# Fitting a minibinder to a PTS sugar transporter subunit IIA

How do you hold on to a surface that mixes grease with charge? Our target, PTS sugar transporter subunit IIA from Eubacteriales, offers nonpolar side chains among histidines and acidic residues. A binder has to cover the former without stranding the latter away from water.

Here is the target: MTKFENADTKEVKNESTENPKVTEACTPDLNLEIACPVKGTIIPVTEVKDEAFASQGMGDGIGIIPQDGNIYAPFDGTIEAVFPTGHAIGLSSNGVSLLIHIGIDTVKLNGEGFHLMVNQDDCVKKGDLLVSFDQKLLEEKGYDPTVICIVTEMDEQAHLNIESHCEKNAMEQVMVVKNSQEE

And here is our starting design, a helical minibinder of 73 residues: SRRRAEEIIRRARRLLLIRAGFRGFSYEEAERRGNEAVRRAYENLERQMRRLEREMRRFGLERMFLRFRRRVQ

Predicted complex (target, then binder):
Amino acid sequence: MTKFENADTKEVKNESTENPKVTEACTPDLNLEIACPVKGTIIPVTEVKDEAFASQGMGDGIGIIPQDGNIYAPFDGTIEAVFPTGHAIGLSSNGVSLLIHIGIDTVKLNGEGFHLMVNQDDCVKKGDLLVSFDQKLLEEKGYDPTVICIVTEMDEQAHLNIESHCEKNAMEQVMVVKNSQEE
Amino acid sequence: SRRRAEEIIRRARRLLLIRAGFRGFSYEEAERRGNEAVRRAYENLERQMRRLEREMRRFGLERMFLRFRRRVQ
Repeated sequence: MTKFENADTKEVKNESTENPKVTEACTPDLNLEIACPVKGTIIPVTEVKDEAFASQGMGDGIGIIPQDGNIYAPFDGTIEAVFPTGHAIGLSSNGVSLLIHIGIDTVKLNGEGFHLMVNQDDCVKKGDLLVSFDQKLLEEKGYDPTVICIVTEMDEQAHLNIESHCEKNAMEQVMVVKNSQEE
Repeated sequence: SRRRAEEIIRRARRLLLIRAGFRGFSYEEAERRGNEAVRRAYENLERQMRRLEREMRRFGLERMFLRFRRRVQ
């Protein structure tokens, strides 16, 4: 029963040399690998034919010229948002938010050609089918089917590394978010 | 509380994802097209963003509030 704390003036000396490895570590060590959600040709987001995306104002990332209409989860995570039209899905893992936006101006299709497989708050595993879309229908109606995949949020100390100007199968790594090697 | 702040952060991230999915559509554009589901989604987004901003101020999350306001304007 020590009701009156008498230790405000006690001197606490660091009795040992701090372990340098402990004091220099940047923790936690984030290494979120982002798989390509759809088979296709990768371009930097700056080359997407839509200035709202190409300006990178909504985030950095890629465009994917798709070879099929199957969009798979790029990592294990949580579905944060689905659009009623099915053209866009937002998901997150470890403080990283990712938008997958199928095609350009495709909200105007009002859901035609999109088949959503997930709901908001669903937990998904890498490789789960999130949505399928009818690429032929989009092109027949004059829509650019480019899939935009951008990181909209990550820790301030994190960095996004992107592969571009290449071909990827679905589920192959195309981006990674890493904590800085520096403090 | 810490749990409350974490909830607010998650809601903010979610709303920013939804906003990005509209690709900069204005409310007037959504109304002009007459798409009821899109219009309702836009109205819900706007309502939730205002509610969230009020919560951020109420709980003293000034840095988060300024960041959020900057992103939604």

Every structure and binding change we discuss comes from computation, with nothing measured in the lab. Each trial mutates the best binder so far, which we call the parent sequence.

## Trial 1: R14Q and L17V

With R14Q and L17V, predicted affinity improves greatly over the parent sequence. Both sit in the binder's first helix. Q14 keeps the hydrogen bond to the backbone of target E80, and replaces arginine's salt bridges to E80 and D121 with a hydrogen bond to D121. L17 reached across the target's strands, including L99 and T152; the shorter V17 rests on A81 and G90.

The binder shifts, and its R10 pairs with target D121. Smaller side chains may let the helix seat better, though we cannot divide the credit. Both mutations carry forward.

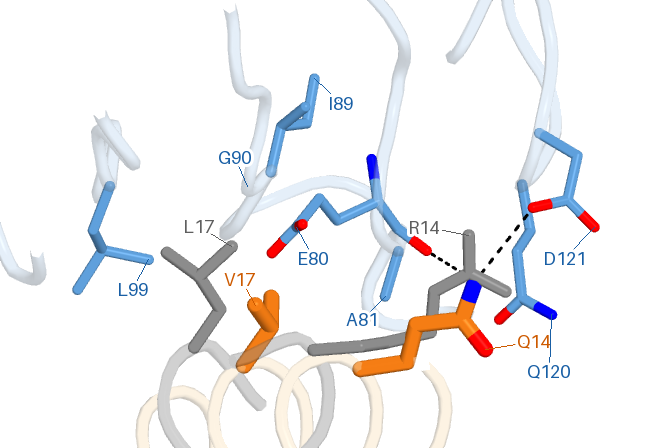
L17V and R14Q near target E80, A81, G90 and D121, with old side chains gray, new ones orange and target residues blue. The close-ups each come from a single predicted structure, whose polar contacts are dashed; the text counts only contacts that most of the models share.

## Trial 2: V17A and V38A

If you make V17A and V38A, predicted binding drops sharply. The model can no longer place the binder reliably. In the parent sequence, V17 covers target A81 and G90, while V38, in the third helix, meets target V107 and N110. Alanine probably leaves too little nonpolar surface at one site or both.

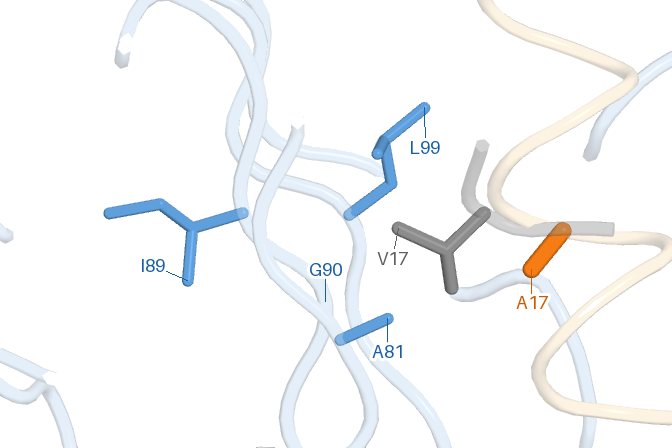
V17A, overlaid on the earlier pose, near target A81, I89, G90 and L99.

## Trial 3: F22H and E36N

Under F22H and E36N, computed affinity falls steeply, and the binder's placement becomes uncertain. Binder F22 lies against target F83, whereas E36 only grazes target N110. A polar histidine may be a poor partner for F83, but the pairing prevents a firm assignment.

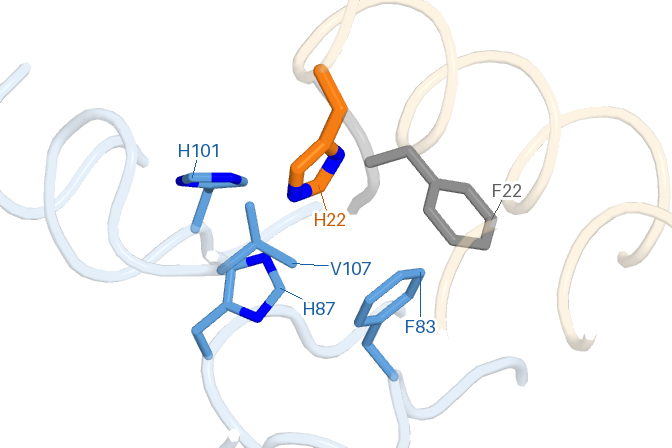
F22H near target F83, H87, H101 and V107.

## Trial 4: A37I and R71M

As for A37I and R71M, predicted binding improves. In the third helix, I37 retains alanine's backbone hydrogen bond to target N110 and adds contact with P84, T85 and N110, plausibly because its branched side chain covers more of those loops. In the fourth helix, R71 only brushed target E153, and M71 finds no consistent partner. Binder R13 gains a salt bridge with E153. Neither mutation is tested alone, and we keep both.

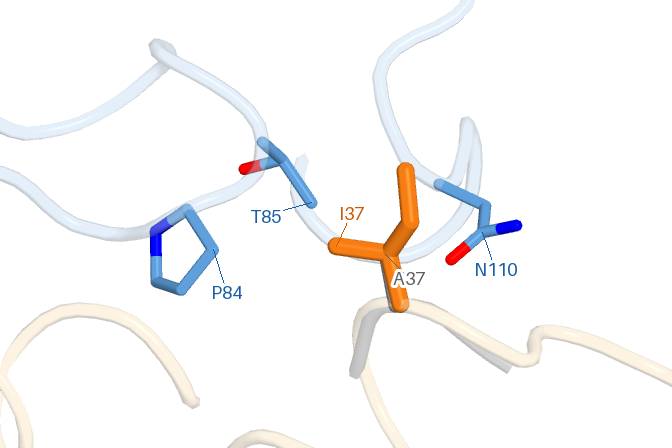
A37I beside target P84, T85 and N110.

## Trial 5: I18L and N35Y

In the I18L and N35Y variant, the modelled interaction is much weaker. L18 touches target A81 and F83, just as isoleucine does. In the binder's loop, Y35 leans on target K108 and N110 but lacks asparagine's hydrogen bond to the K108 backbone. That is the visible difference, though leucine's shape could also matter.

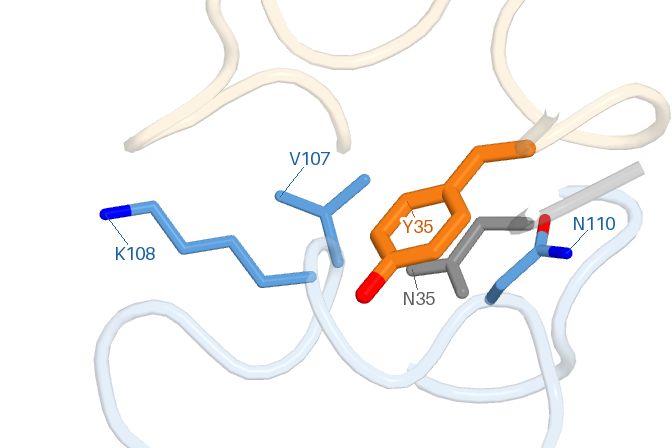
N35Y beside target V107, K108 and N110.

## Trial 6: R13Y and R23Y

Compared with the parent sequence, the binder carrying R13Y and R23Y shows a large predicted loss of affinity. No dependable arrangement emerges. Binder R13 pairs with target E153, and loop residue R23 pairs with target D50 while lying along F53 and H101. Tyrosine cannot form either salt bridge, which is a likely cost.

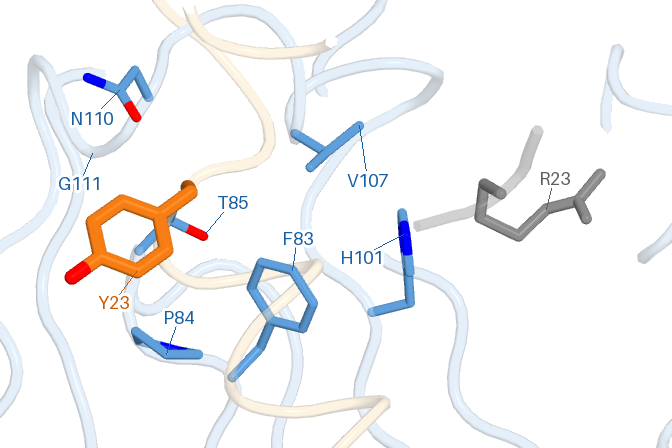
R23Y, overlaid on the earlier pose, with target F83, P84, H101 and V107.

## Trial 7: R23M and N35D

R23M with N35D brings a steep decline in predicted affinity. M23 touches target A52 and F53 but gives up the salt bridge to D50. D35 loses the hydrogen bond to target K108 and hardly reaches K108 or N110. The binder shifts, and its Q14 lets go of target D121. Keeping position 23's nonpolar contact apparently cannot offset these combined losses.

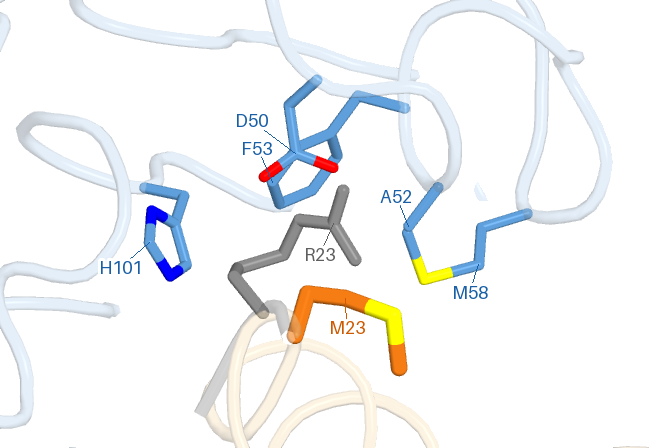
R23M near target D50, A52, F53 and H101.

## Trial 8: G34A

Make G34A, and expected binding goes down a long way. The model cannot settle on a complex. Binder G34 only skims target N110, so contacts explain little. Glycine permits backbone angles that alanine disfavors, and this loop may need them.

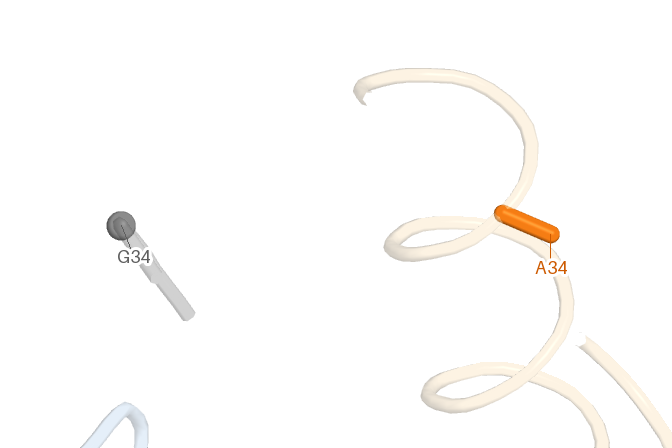
G34A, overlaid on the earlier pose, with no target residue close enough to draw.

## Trial 9: Q14E and F25Y

Under Q14E and F25Y, predicted affinity plunges, leaving no trustworthy placement. Binder Q14 hydrogen-bonds to target E80 and D121, so glutamate would bring negative charge beside acids. Binder F25 lies on target V107 and K108, where tyrosine's hydroxyl may fit poorly. Repulsion is plausible, but either mutation could be responsible.

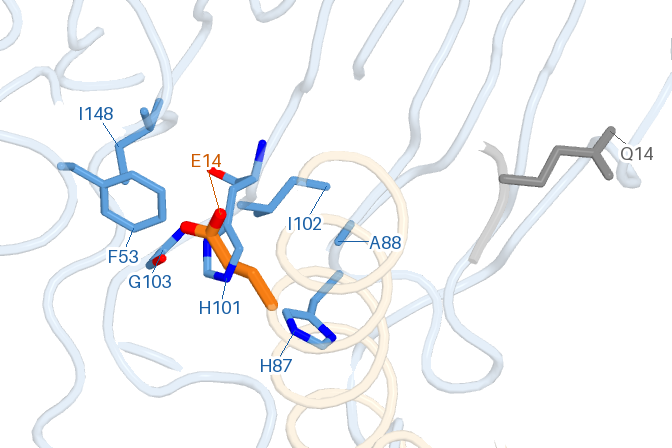
Q14E, overlaid on the earlier pose, with target F53, H87, A88 and H101.

## Trial 10: I18Q and A20L

With I18Q and A20L, computed binding suffers badly, and the docking is unresolved. Glutamine puts a polar amide where binder I18 covers target A81 and F83. Leucine adds bulk where binder A20 lightly touches target M58, L99 and H101. Either could unseat the first helix.

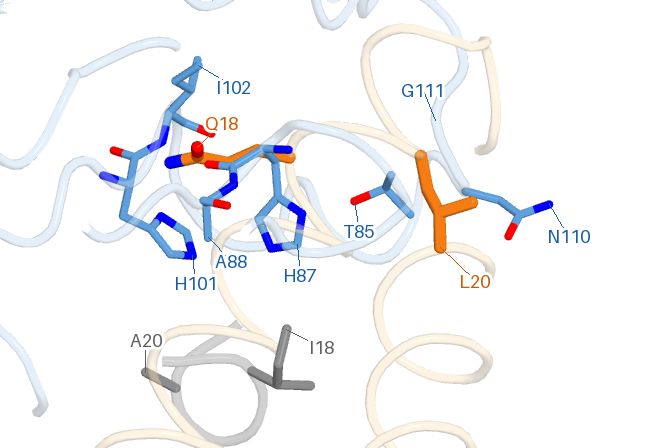
I18Q and A20L, overlaid on the earlier pose, with target T85, H87, A88 and H101.

## Trial 11: M49Y

In the M49Y variant, the predicted interaction weakens greatly. The model has no firm answer for where the binder sits. M49, in the third helix, has no regular target partner, so contacts don't explain this; the ring may disturb the binder's own fold.

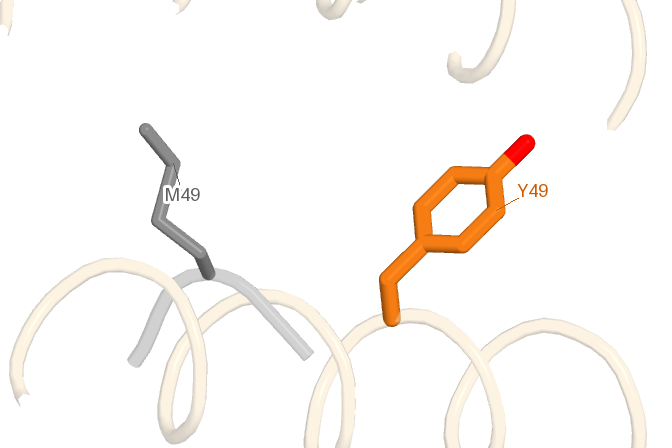
M49Y, overlaid on the earlier pose, with no target residue within drawing range.

## Trial 12: N35H

Relative to the parent sequence, N35H shows a large loss of computed affinity. H35 touches target K108 and N110 without asparagine's hydrogen bond to the K108 backbone. This mutation stands alone, so position 35 itself matters, perhaps because a compact amide suits this loop.

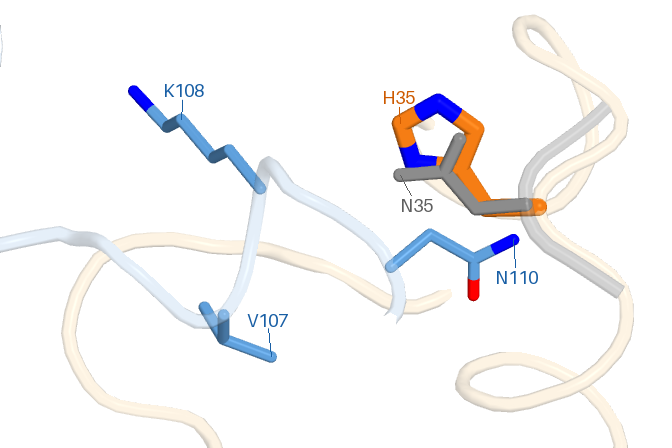
N35H beside target V107, K108 and N110.

## Trial 13: A41E

For A41E, the prediction is a severe decline. A41, in the third helix, nestles against target F83 and P84; glutamate keeps neither contact. The binder moves, losing its polar links to target D121 and the K108 backbone. A longer, charged side chain seems ill suited to this nonpolar spot.

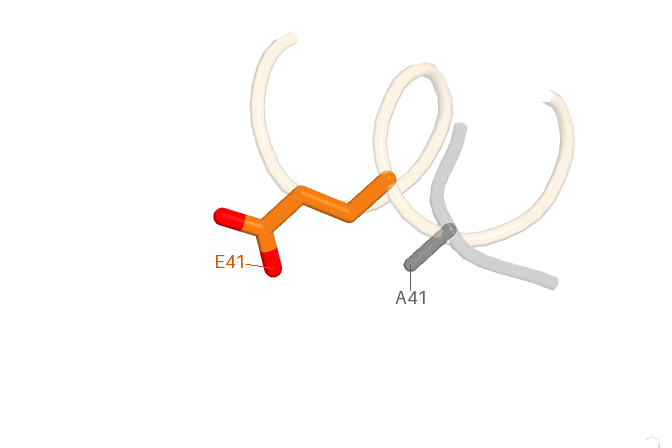
A41E, with the old binder overlaid on the new pose and no target residue close enough to draw.

## Trial 14: G21H and A41Y

If you introduce G21H and A41Y, modelled binding falls heavily, and no convincing complex forms. Binder G21 hydrogen-bonds through its backbone to target H87, and A41 sits against target F83 and P84. Rings probably crowd one or both of these close approaches.

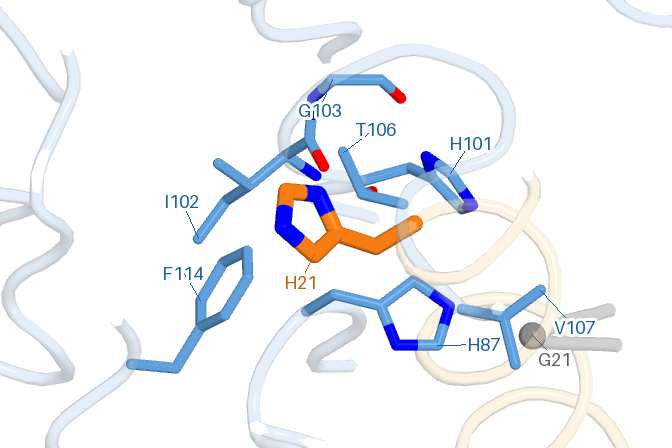
G21H, overlaid on the earlier pose, near target H87, H101 and V107.

## Trial 15: N35Y and I37L

Under N35Y and I37L, expected affinity goes far down. This time Y35 does hydrogen-bond to the backbone of target K108, so that bond alone is not enough. L37 still touches target P84 and T85 but loses N110. Binder V38 also loses its backbone bond to N110, and Q14 its bond to D121. A looser grip around N110 may contribute.

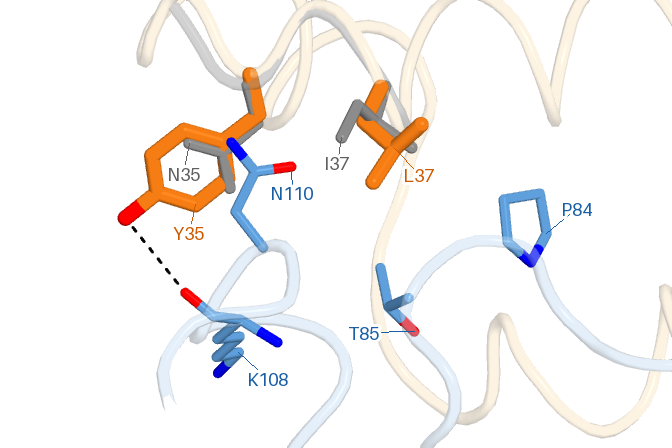
I37L and N35Y near target P84, T85, K108 and N110, with the old binder overlaid on the new pose.

## Trial 16: F22L

Turning to F22L, predicted binding improves. Leucine keeps phenylalanine's contact with target F83, so this position apparently needs nonpolar character more than a ring. The binder shifts, bringing its L16 onto target M58 and T152 and its Q14 onto A81. Q14 leaves Q120 and D121, and N35 loses its bond to the K108 backbone. The smaller side chain may allow a better overall fit, and it joins the parent sequence.

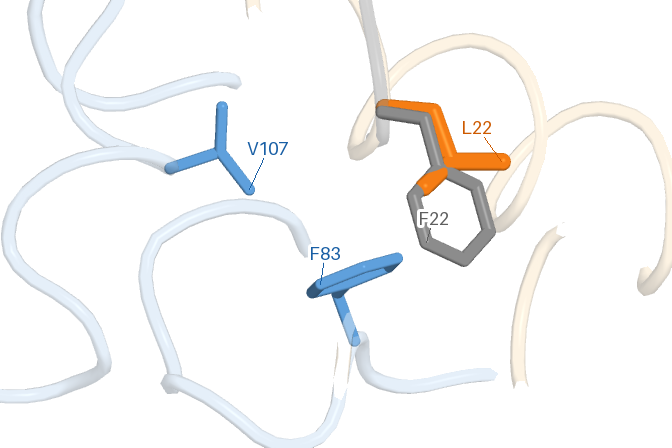
F22L beside target F83 and V107.

## Trial 17: I18M and N35L

Against the parent sequence, I18M with N35L shows a large predicted loss of affinity. M18 extends from target F83 to P84. L35 touches target K108 and N110 but cannot make asparagine's hydrogen bond to N110. The binder shifts, and its A20 and G24 lose backbone bonds to target H101 and K108. Added nonpolar contact seems not to repay the polar losses.

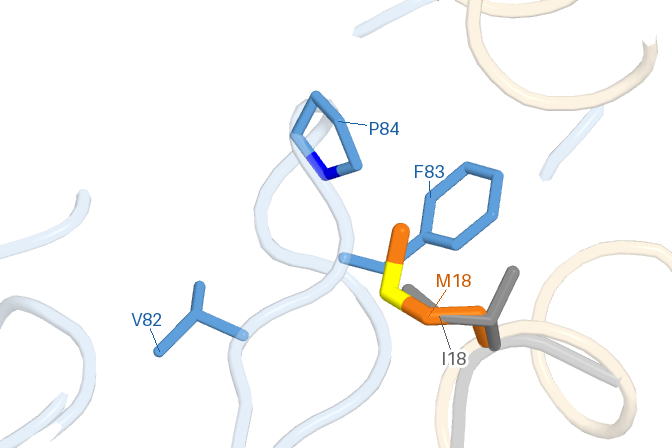
I18M beside target V82, F83 and P84.

## What this target asks of a binder

The best design comes from trial 16. It carries R14Q, L17V, F22L, A37I and R71M, and its predicted binding is far better than at the start, with a confidently modelled interface.

Here is its sequence: SRRRAEEIIRRARQLLVIRAGLRGFSYEEAERRGNEIVRRAYENLERQMRRLEREMRRFGLERMFLRFRRMVQ

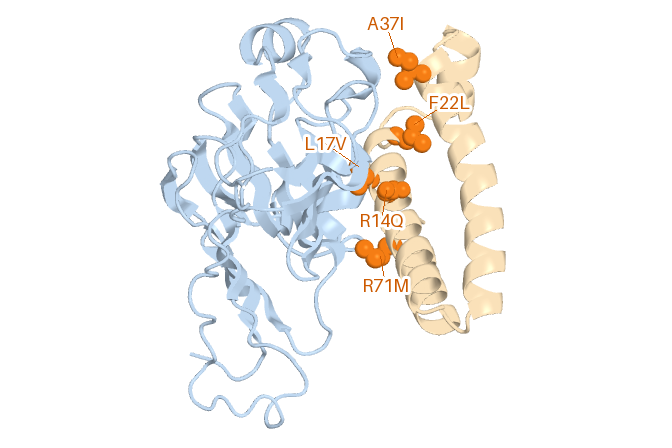
The whole final complex, with the target pale blue, the binder pale orange and side chains that differ from the start as orange spheres.

The predictions favor a first helix with moderately sized nonpolar side chains: V17 over target A81, I89 and G90, and I18 and L22 against target F83. They favor small residues at binder positions 20, 21 and 41, where the chains come close. Binder F25 covers target V107 and K108, I37 covers P84 and T85, and L16 and M71 meet M58 and T152.

Around that center, the models favor binder R10, R13 and R23 facing the target's acids, neutral Q14 at the backbone of target E80, and a binder loop that retains G34 and N35.

They disfavor glutamate at 41, alanine at 34, tyrosine at 49 and histidine at 35, each tested alone. On weaker evidence from paired mutations, they also argue against other replacements of N35, removing the salt-bridging arginines at 13 and 23, placing an acid at 14, and adding bulk or polarity where the first helix meets the target's nonpolar surface.